Side-chain changes in a minibinder against a lactose/cellobiose-specific IIA subunit

The binder covers a largely helical surface of the lactose/cellobiose-specific IIA subunit of a Bacillota phosphotransferase system (PTS), where aliphatic and aromatic side chains lie among charged and polar ones. All structures and binding effects described here are computed predictions, not experimental measurements.

Target sequence: MEDIETLLMQIISYSGDCKSSCIEALDLFKEEDYSQANSKLESAYNSLLKAKKIHAKLLSESVDSSTMQISLFLVHAEDQMMSAETIITLVRKFLEIIKKEEGKSND

Starting binder sequence: NNLSPEDRAFIKFILRGQIKDNEAQISVYEKMIDILEDVMERLGNYSSSLVALLAGLKAMLQAKKARKKEVEAAEAQ

This is the structural model for those sequences.
Amino acid sequence: MEDIETLLMQIISYSGDCKSSCIEALDLFKEEDYSQANSKLESAYNSLLKAKKIHAKLLSESVDSSTMQISLFLVHAEDQMMSAETIITLVRKFLEIIKKEEGKSND
Amino acid sequence: NNLSPEDRAFIKFILRGQIKDNEAQISVYEKMIDILEDVMERLGNYSSSLVALLAGLKAMLQAKKARKKEVEAAEAQ
């Protein structure tokens, strides 16, 4: 069983992977490589799911209130995961809007 | 304040993570703005909804740049 600091670092790392993949997806979209942009968004989502699974495991294993004490590190890990979820949600919706606009006939 | 070297290093570690997060958000907003401006110009589409979206993205970008400066100042302490 991994210690809590290691699990928190993993949450931060997977959240960072999610954000990086979203940034890459935007670059690929600008280059009109839509297939790889979508692949990067799938990778971003999978990274976020990994972070969420670790977080859920931490919550489900809290049978002693002393192991659930709030700390700066826990707050930081959750903040990074929430930021990653916000970023991927925004990027997905934004690209849907752009694709819709590009598909319209204006003239 | 008599923060131990270990406590000071841990606080800086947290703040550096927050700086990296602000940098990632800045990059996302900058790329979204670039894409949207290109689409609006290429299609000649300056509808009120797209103009509002662009303004919102620019406001978020400025907010994240300001937040990054705040965190950088705190990290330097």

Residues belong to the 77-residue binder unless marked as the target's. Its first helix supplies most of the interface, with the rest coming from a loop and the second helix. Each variant is made from and compared with the working design, initially the starting sequence.

The variant combining p.Phe13Thr, p.Leu36Tyr and p.Leu43Phe is predicted to weaken binding greatly. Phe13 rests against target Met9 and Phe73, which the short threonine no longer holds. Tyr36 keeps the contact with target Phe94, and Phe43 adds target Ser105 to Glu102. Lost aromatic packing at position 13 is a plausible cause, though it is not isolated.

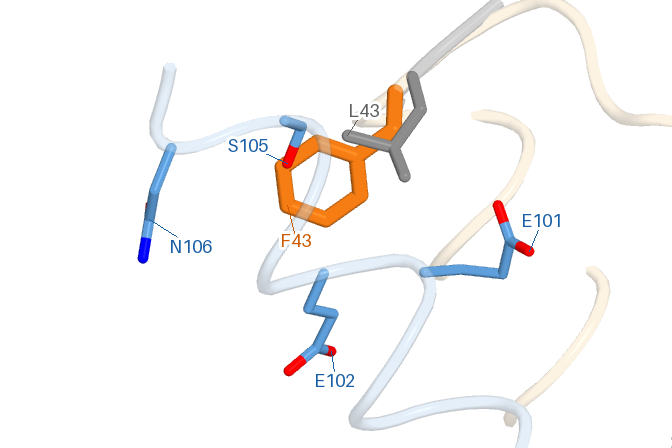
The p.Leu43Phe change beside target Glu101, Glu102 and Ser105, with the old side chain gray, the new one orange and target residues blue. The close-ups each come from a single predicted structure, whose polar contacts are dashed; the text follows the consensus of the predictions, so the two can differ.

The loop change p.Ser47Glu is predicted to leave binding about the same. Serine has no steady target contact, while glutamate sits near the like charge of target Glu101. Any repulsion appears tolerable, but the change is not kept.

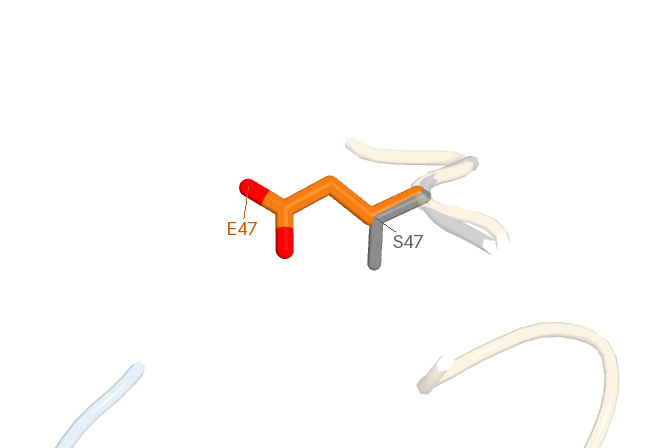
The p.Ser47Glu change, with no target residue close enough to draw.

With p.Phe13Ile, p.Met32Phe and p.Ile35Phe, the design is expected to be a much weaker binder. Isoleucine also loses target Met9 and Phe73, suggesting that hydrophobicity alone is not enough at position 13. Phe32 adds target Val91, but Phe35 gives up target Leu26, and Asp38 loses its salt bridge to target Lys30.

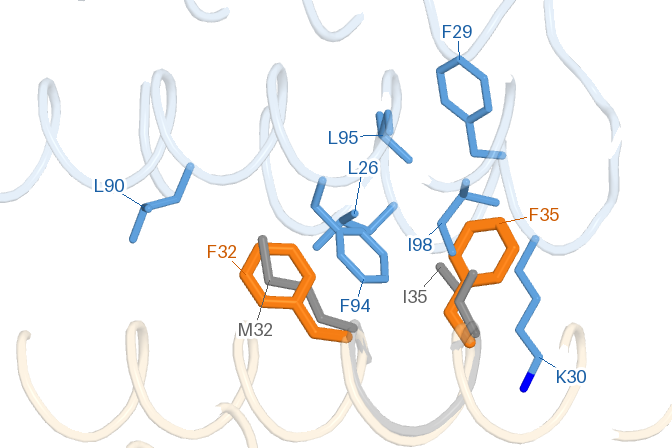
The p.Ile35Phe and p.Met32Phe changes among target Leu26, Phe29, Leu90 and Phe94.

For p.Glu75Asp, the model predicts essentially no effect on binding. Neither acid makes steady target contact from the far end of the second helix, and the working design stays as it is.

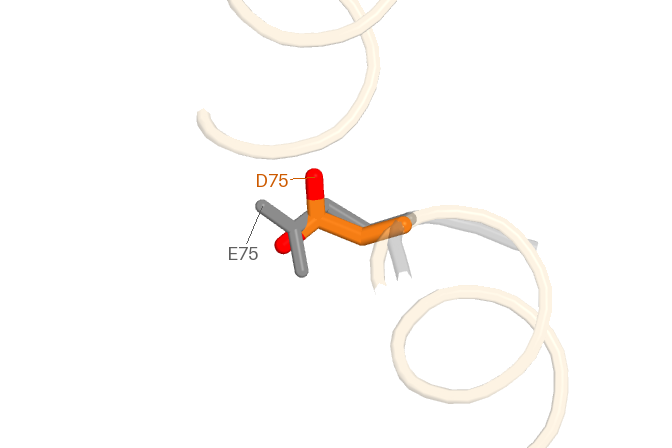
The p.Glu75Asp change, with no target residue within drawing range.

Together, p.Ser27Ile, p.Ile35Trp and p.Arg42Gln are predicted to be harmless, without a gain. Ile27 still meets target Ile23. Trp35 leaves target Leu26 but reaches target Leu95 and Lys99 and hydrogen-bonds to target Glu102, whose salt bridge with Arg42 disappears. Gains and losses may cancel, and the changes are set aside.

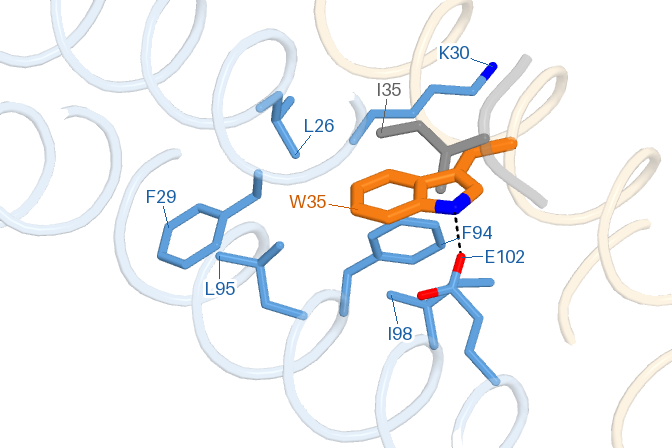
The p.Ile35Trp change near target Phe29, Phe94, Leu95 and Glu102.

A variant carrying p.Asp21Met, p.Met32Gln and p.Ile35Met is far less likely to bind, by the model. It cannot be placed reliably, so its contacts are unknown. Methionine cannot reproduce Asp21's salt bridge to target Lys19 and is a poor substitute in the hydrogen bond to target Ser83. Glutamine puts a polar amide where Met32 meets target Leu26, Leu90 and Phe94, and Met35 replaces a branched side chain with a more flexible one. Any of these could contribute.

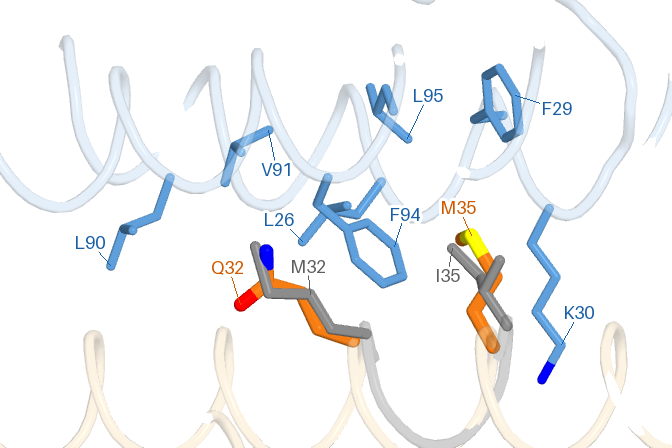
The p.Ile35Met and p.Met32Gln changes with target Leu26, Phe29, Leu90 and Phe94.

Introducing p.Ala24Glu, p.Ser27Glu and p.Lys31Glu is predicted to weaken binding. Glu24 gains a salt bridge to target Lys19, and Glu27 stays against target Ile23. Position 31, however, loses target Ile23 and trades its salt bridge with target Asp27 for a like-charge approach, which probably outweighs the new pairing.

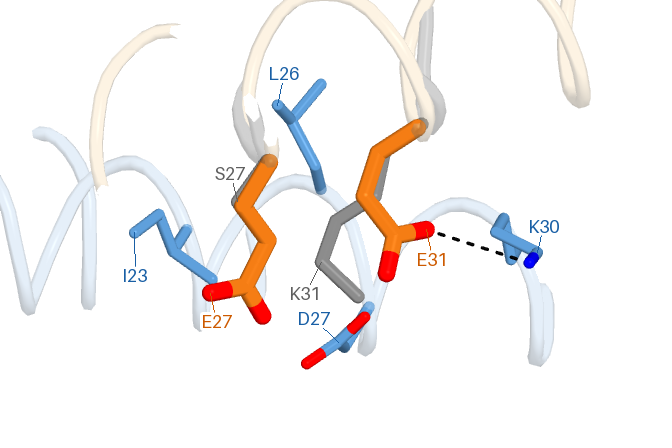
The p.Lys31Glu and p.Ser27Glu changes beside target Ile23, Leu26 and Asp27.

The set p.Phe13Tyr, p.Lys31Glu and p.Leu36Gly is predicted to be harmful. Tyr13 loses target Met9 and only grazes target Phe73, while Glu31 again faces target Asp27. Glycine retains little of Leu36's contact with target Phe94 and may also loosen the helix. These effects cannot be separated.

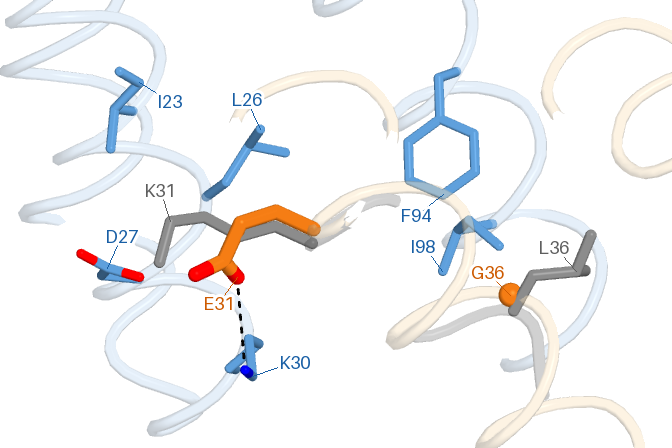
The p.Lys31Glu and p.Leu36Gly changes with target Asp27, Phe94 and Ile98.

Combining p.Asp21Leu, p.Met32Leu and p.Asp38Glu is expected to give a much weaker binder. Leu21 still touches target Lys19 and Ser83 but can form neither the salt bridge nor the hydrogen bond. Glu38 merely brushes target Lys30, losing that charge pair. Since Leu32 keeps methionine's partners, the polar losses seem the likelier explanation.

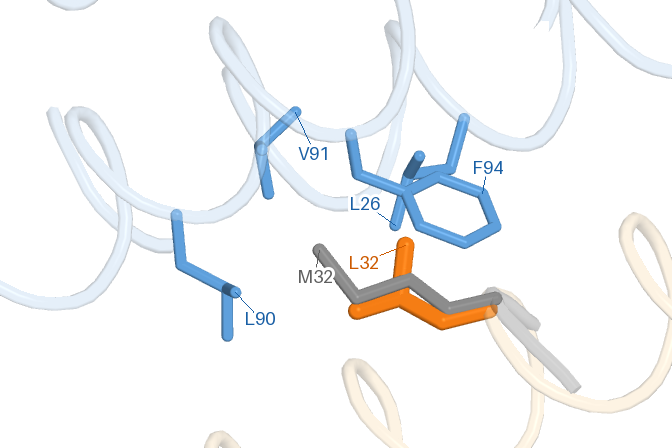
The p.Met32Leu change among target Leu26, Leu90, Val91 and Phe94.

On its own, p.Val39Ala is predicted to be neutral. The smaller side chain leaves target Glu102 and lightly touches target Ile98. Leu36 gains target Ile98 and Leu43 gains target Glu101, perhaps offsetting the loss of Asp38's salt bridge to target Lys30. The starting sequence remains the working design.

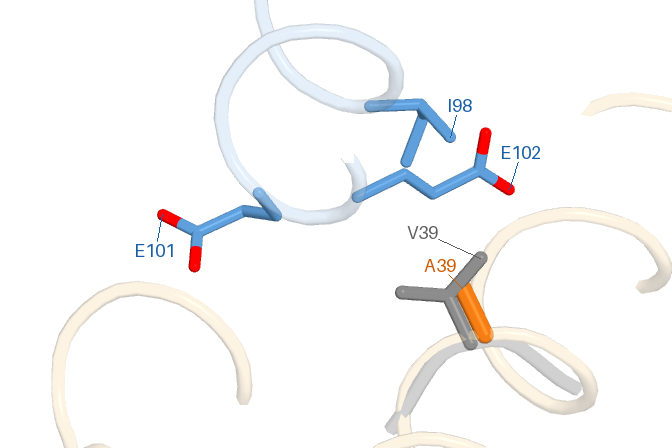
The p.Val39Ala change near target Ile98, Glu101 and Glu102.

The combination of p.Val39Ala, p.Ser47Glu and p.Ser48Pro is predicted to strengthen binding. Ala39, Leu36 and Leu43 shift their contacts as before, this time without loss of the Asp38 salt bridge, and Glu47 again lies near target Glu101. Position 48 has no steady target contact as either residue, but proline may help organize the start of the second helix. The other two changes are neutral singly, so the benefit could come from proline or from the combination. All three enter the working design.

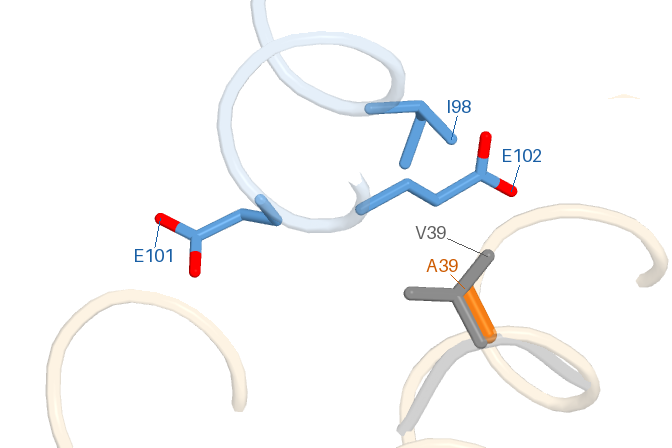
The p.Val39Ala change in the combined variant, with target Ile98, Glu101 and Glu102.

Adding p.Asp21Pro, p.Leu53Phe and p.Leu57His makes binding far less likely, by the model. No trustworthy arrangement of the complex emerges. Proline removes the carboxylate that engages target Lys19 and Ser83 and, in mid-helix, probably disrupts the backbone. The replacements for Leu53 and Leu57 may also fit poorly against target Phe94.

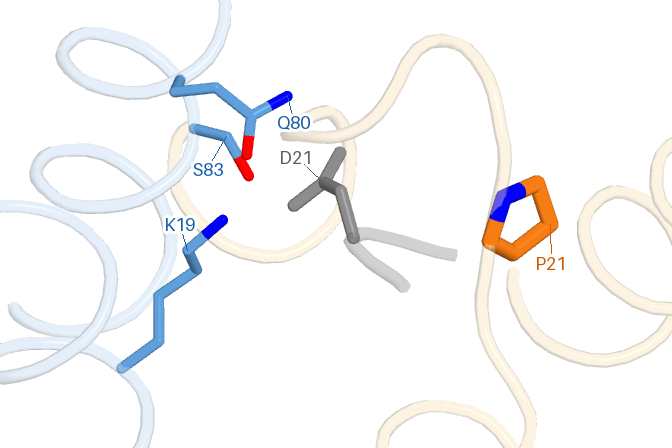
The p.Asp21Pro change, laid onto the earlier design's pose, with target Lys19, Gln80 and Ser83.

The changes p.Gly17Gln, p.Asn45Arg and p.Leu57Ile are predicted to be very harmful together. Gln17 makes fuller contact with target His76 than glycine does, and Ile57 still meets target Phe94. Arg45, however, loses the loop's hydrogen bond to target Glu101, while Asp34 loses its salt bridge to target Lys30 and Leu43 leaves target Glu102. The added packing apparently cannot compensate.

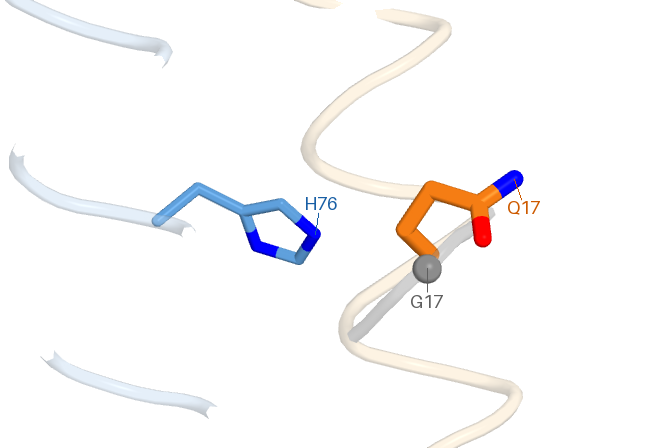
The p.Gly17Gln change beside target His76.

With p.Asn22Leu alone, the design is expected to be a stronger binder. Neither residue contacts the target steadily. Elsewhere, Ala24 regains target Lys19 and Asp7 loses target Met68, which does not clearly explain the result. Leucine favors helices more than asparagine does and may steady the segment bearing Asp21 and Gln25. The change is carried forward.

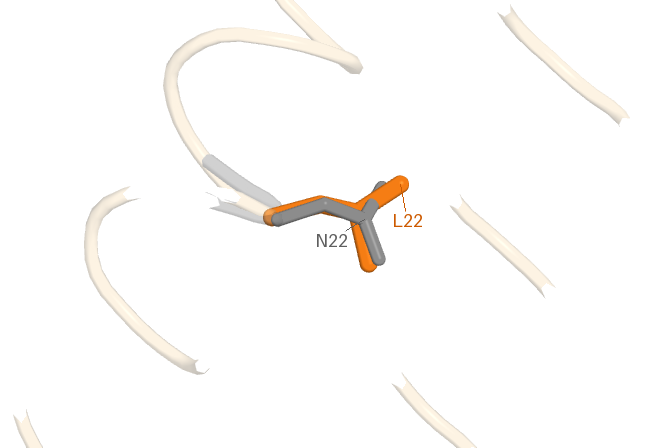
The p.Asn22Leu change, with no target residue near enough to show.

The single change p.Leu57Ala is predicted to weaken binding greatly. Leu57 reaches from the second helix to target Phe94, and alanine loses that contact. Hydrogen bonds from Gln25 to target Ser83 and from Asn45 to target Glu101 also disappear, suggesting that this leucine helps seat the wider interface.

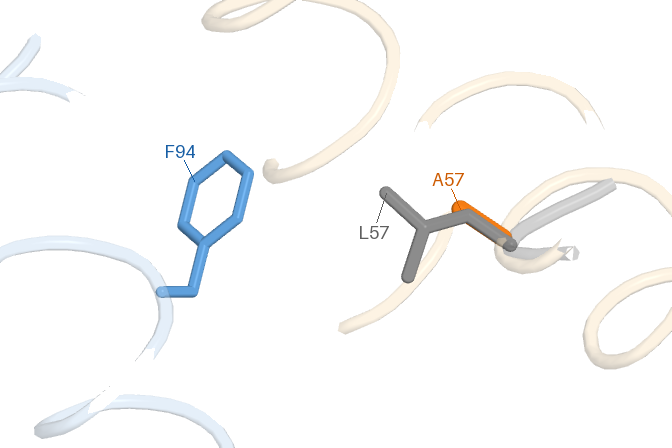
The p.Leu57Ala change beside target Phe94.

A design with p.Ile14Tyr, p.Asp34Trp and p.Glu47Tyr is expected to bind much more weakly. Tyr14 keeps target His76 and hydrogen-bonds to target Asp79, but abandons target Leu72 and Phe73. Trp34 lies against target Lys30 without the former salt bridge, and Tyr47 only skims target Glu101. Lost hydrophobic contact and charge pairing may outweigh any relief of repulsion.

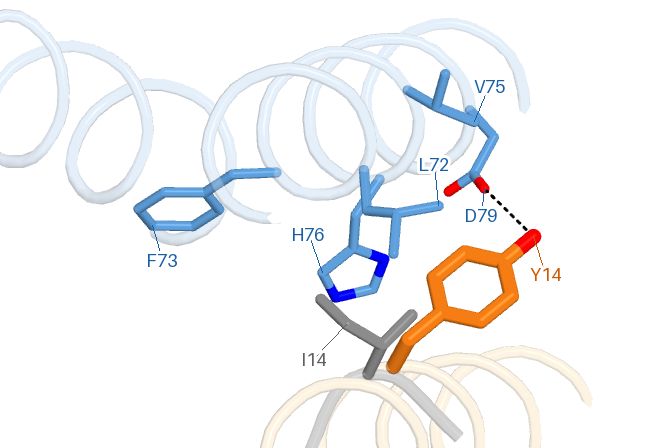
The p.Ile14Tyr change among target Leu72, Phe73, His76 and Asp79.

The variant with p.Phe10His, p.Asp21Glu and p.Glu47Leu is far less likely to bind, by the model. Its position on the target is too uncertain to assign contacts. Histidine is more polar than the phenylalanine that covers target Leu72 and Phe73, and Leu47 removes a charge near target Glu101. Glu21 keeps its charge, but its extra length may suit the site at target Lys19 and Ser83 poorly.

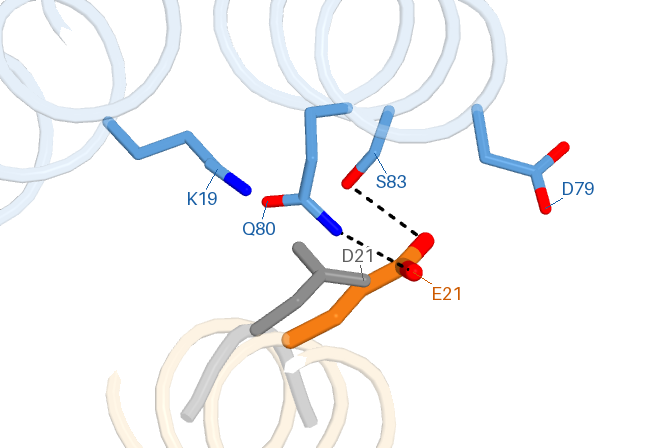
The p.Asp21Glu change with target Lys19, Asp79, Gln80 and Ser83.

The best design overall carries p.Asn22Leu, p.Val39Ala, p.Ser47Glu and p.Ser48Pro. It is predicted to bind more strongly than the starting design, and its interface is modelled with confidence.

Final binder sequence: NNLSPEDRAFIKFILRGQIKDLEAQISVYEKMIDILEDAMERLGNYEPSLVALLAGLKAMLQAKKARKKEVEAAEAQ

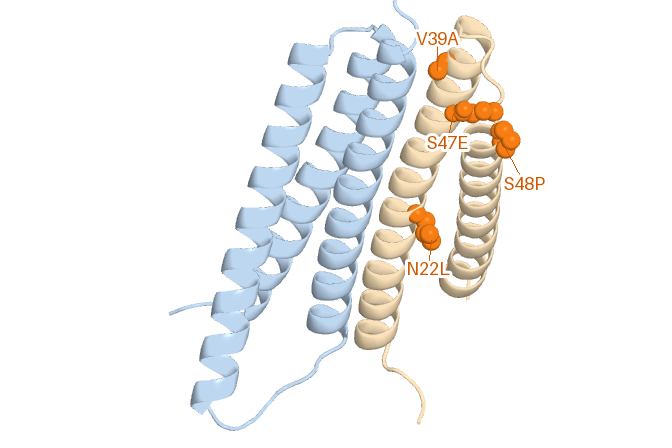
The final complex, with the target pale blue, the binder pale orange and side chains that differ from the start as orange spheres.

The predictions favor hydrophobic cover of two target patches. Met32, Ile35, Leu36, Leu53 and Leu57 surround target Phe94, with the clearest evidence for leucine at 57, while Phe10, Phe13 and Ile14 gather around target Phe73. Between the patches, they favor a short acid at 21 facing target Lys19 and Ser83, accompanied by Gln25. The favored design also pairs Lys31 with target Asp27, Asp34 with target Lys30 and Asn45 with target Glu101. Away from direct contact, the model prefers Leu22, and Pro48 in company with Ala39 and Glu47.

The predictions argue against shortening Leu57 to alanine. They also disfavor replacing Asp21 or Phe13, reversing the charge at 31, and trading hydrophobic contacts for polar ones, although these cautions rest on variants with several changes at once.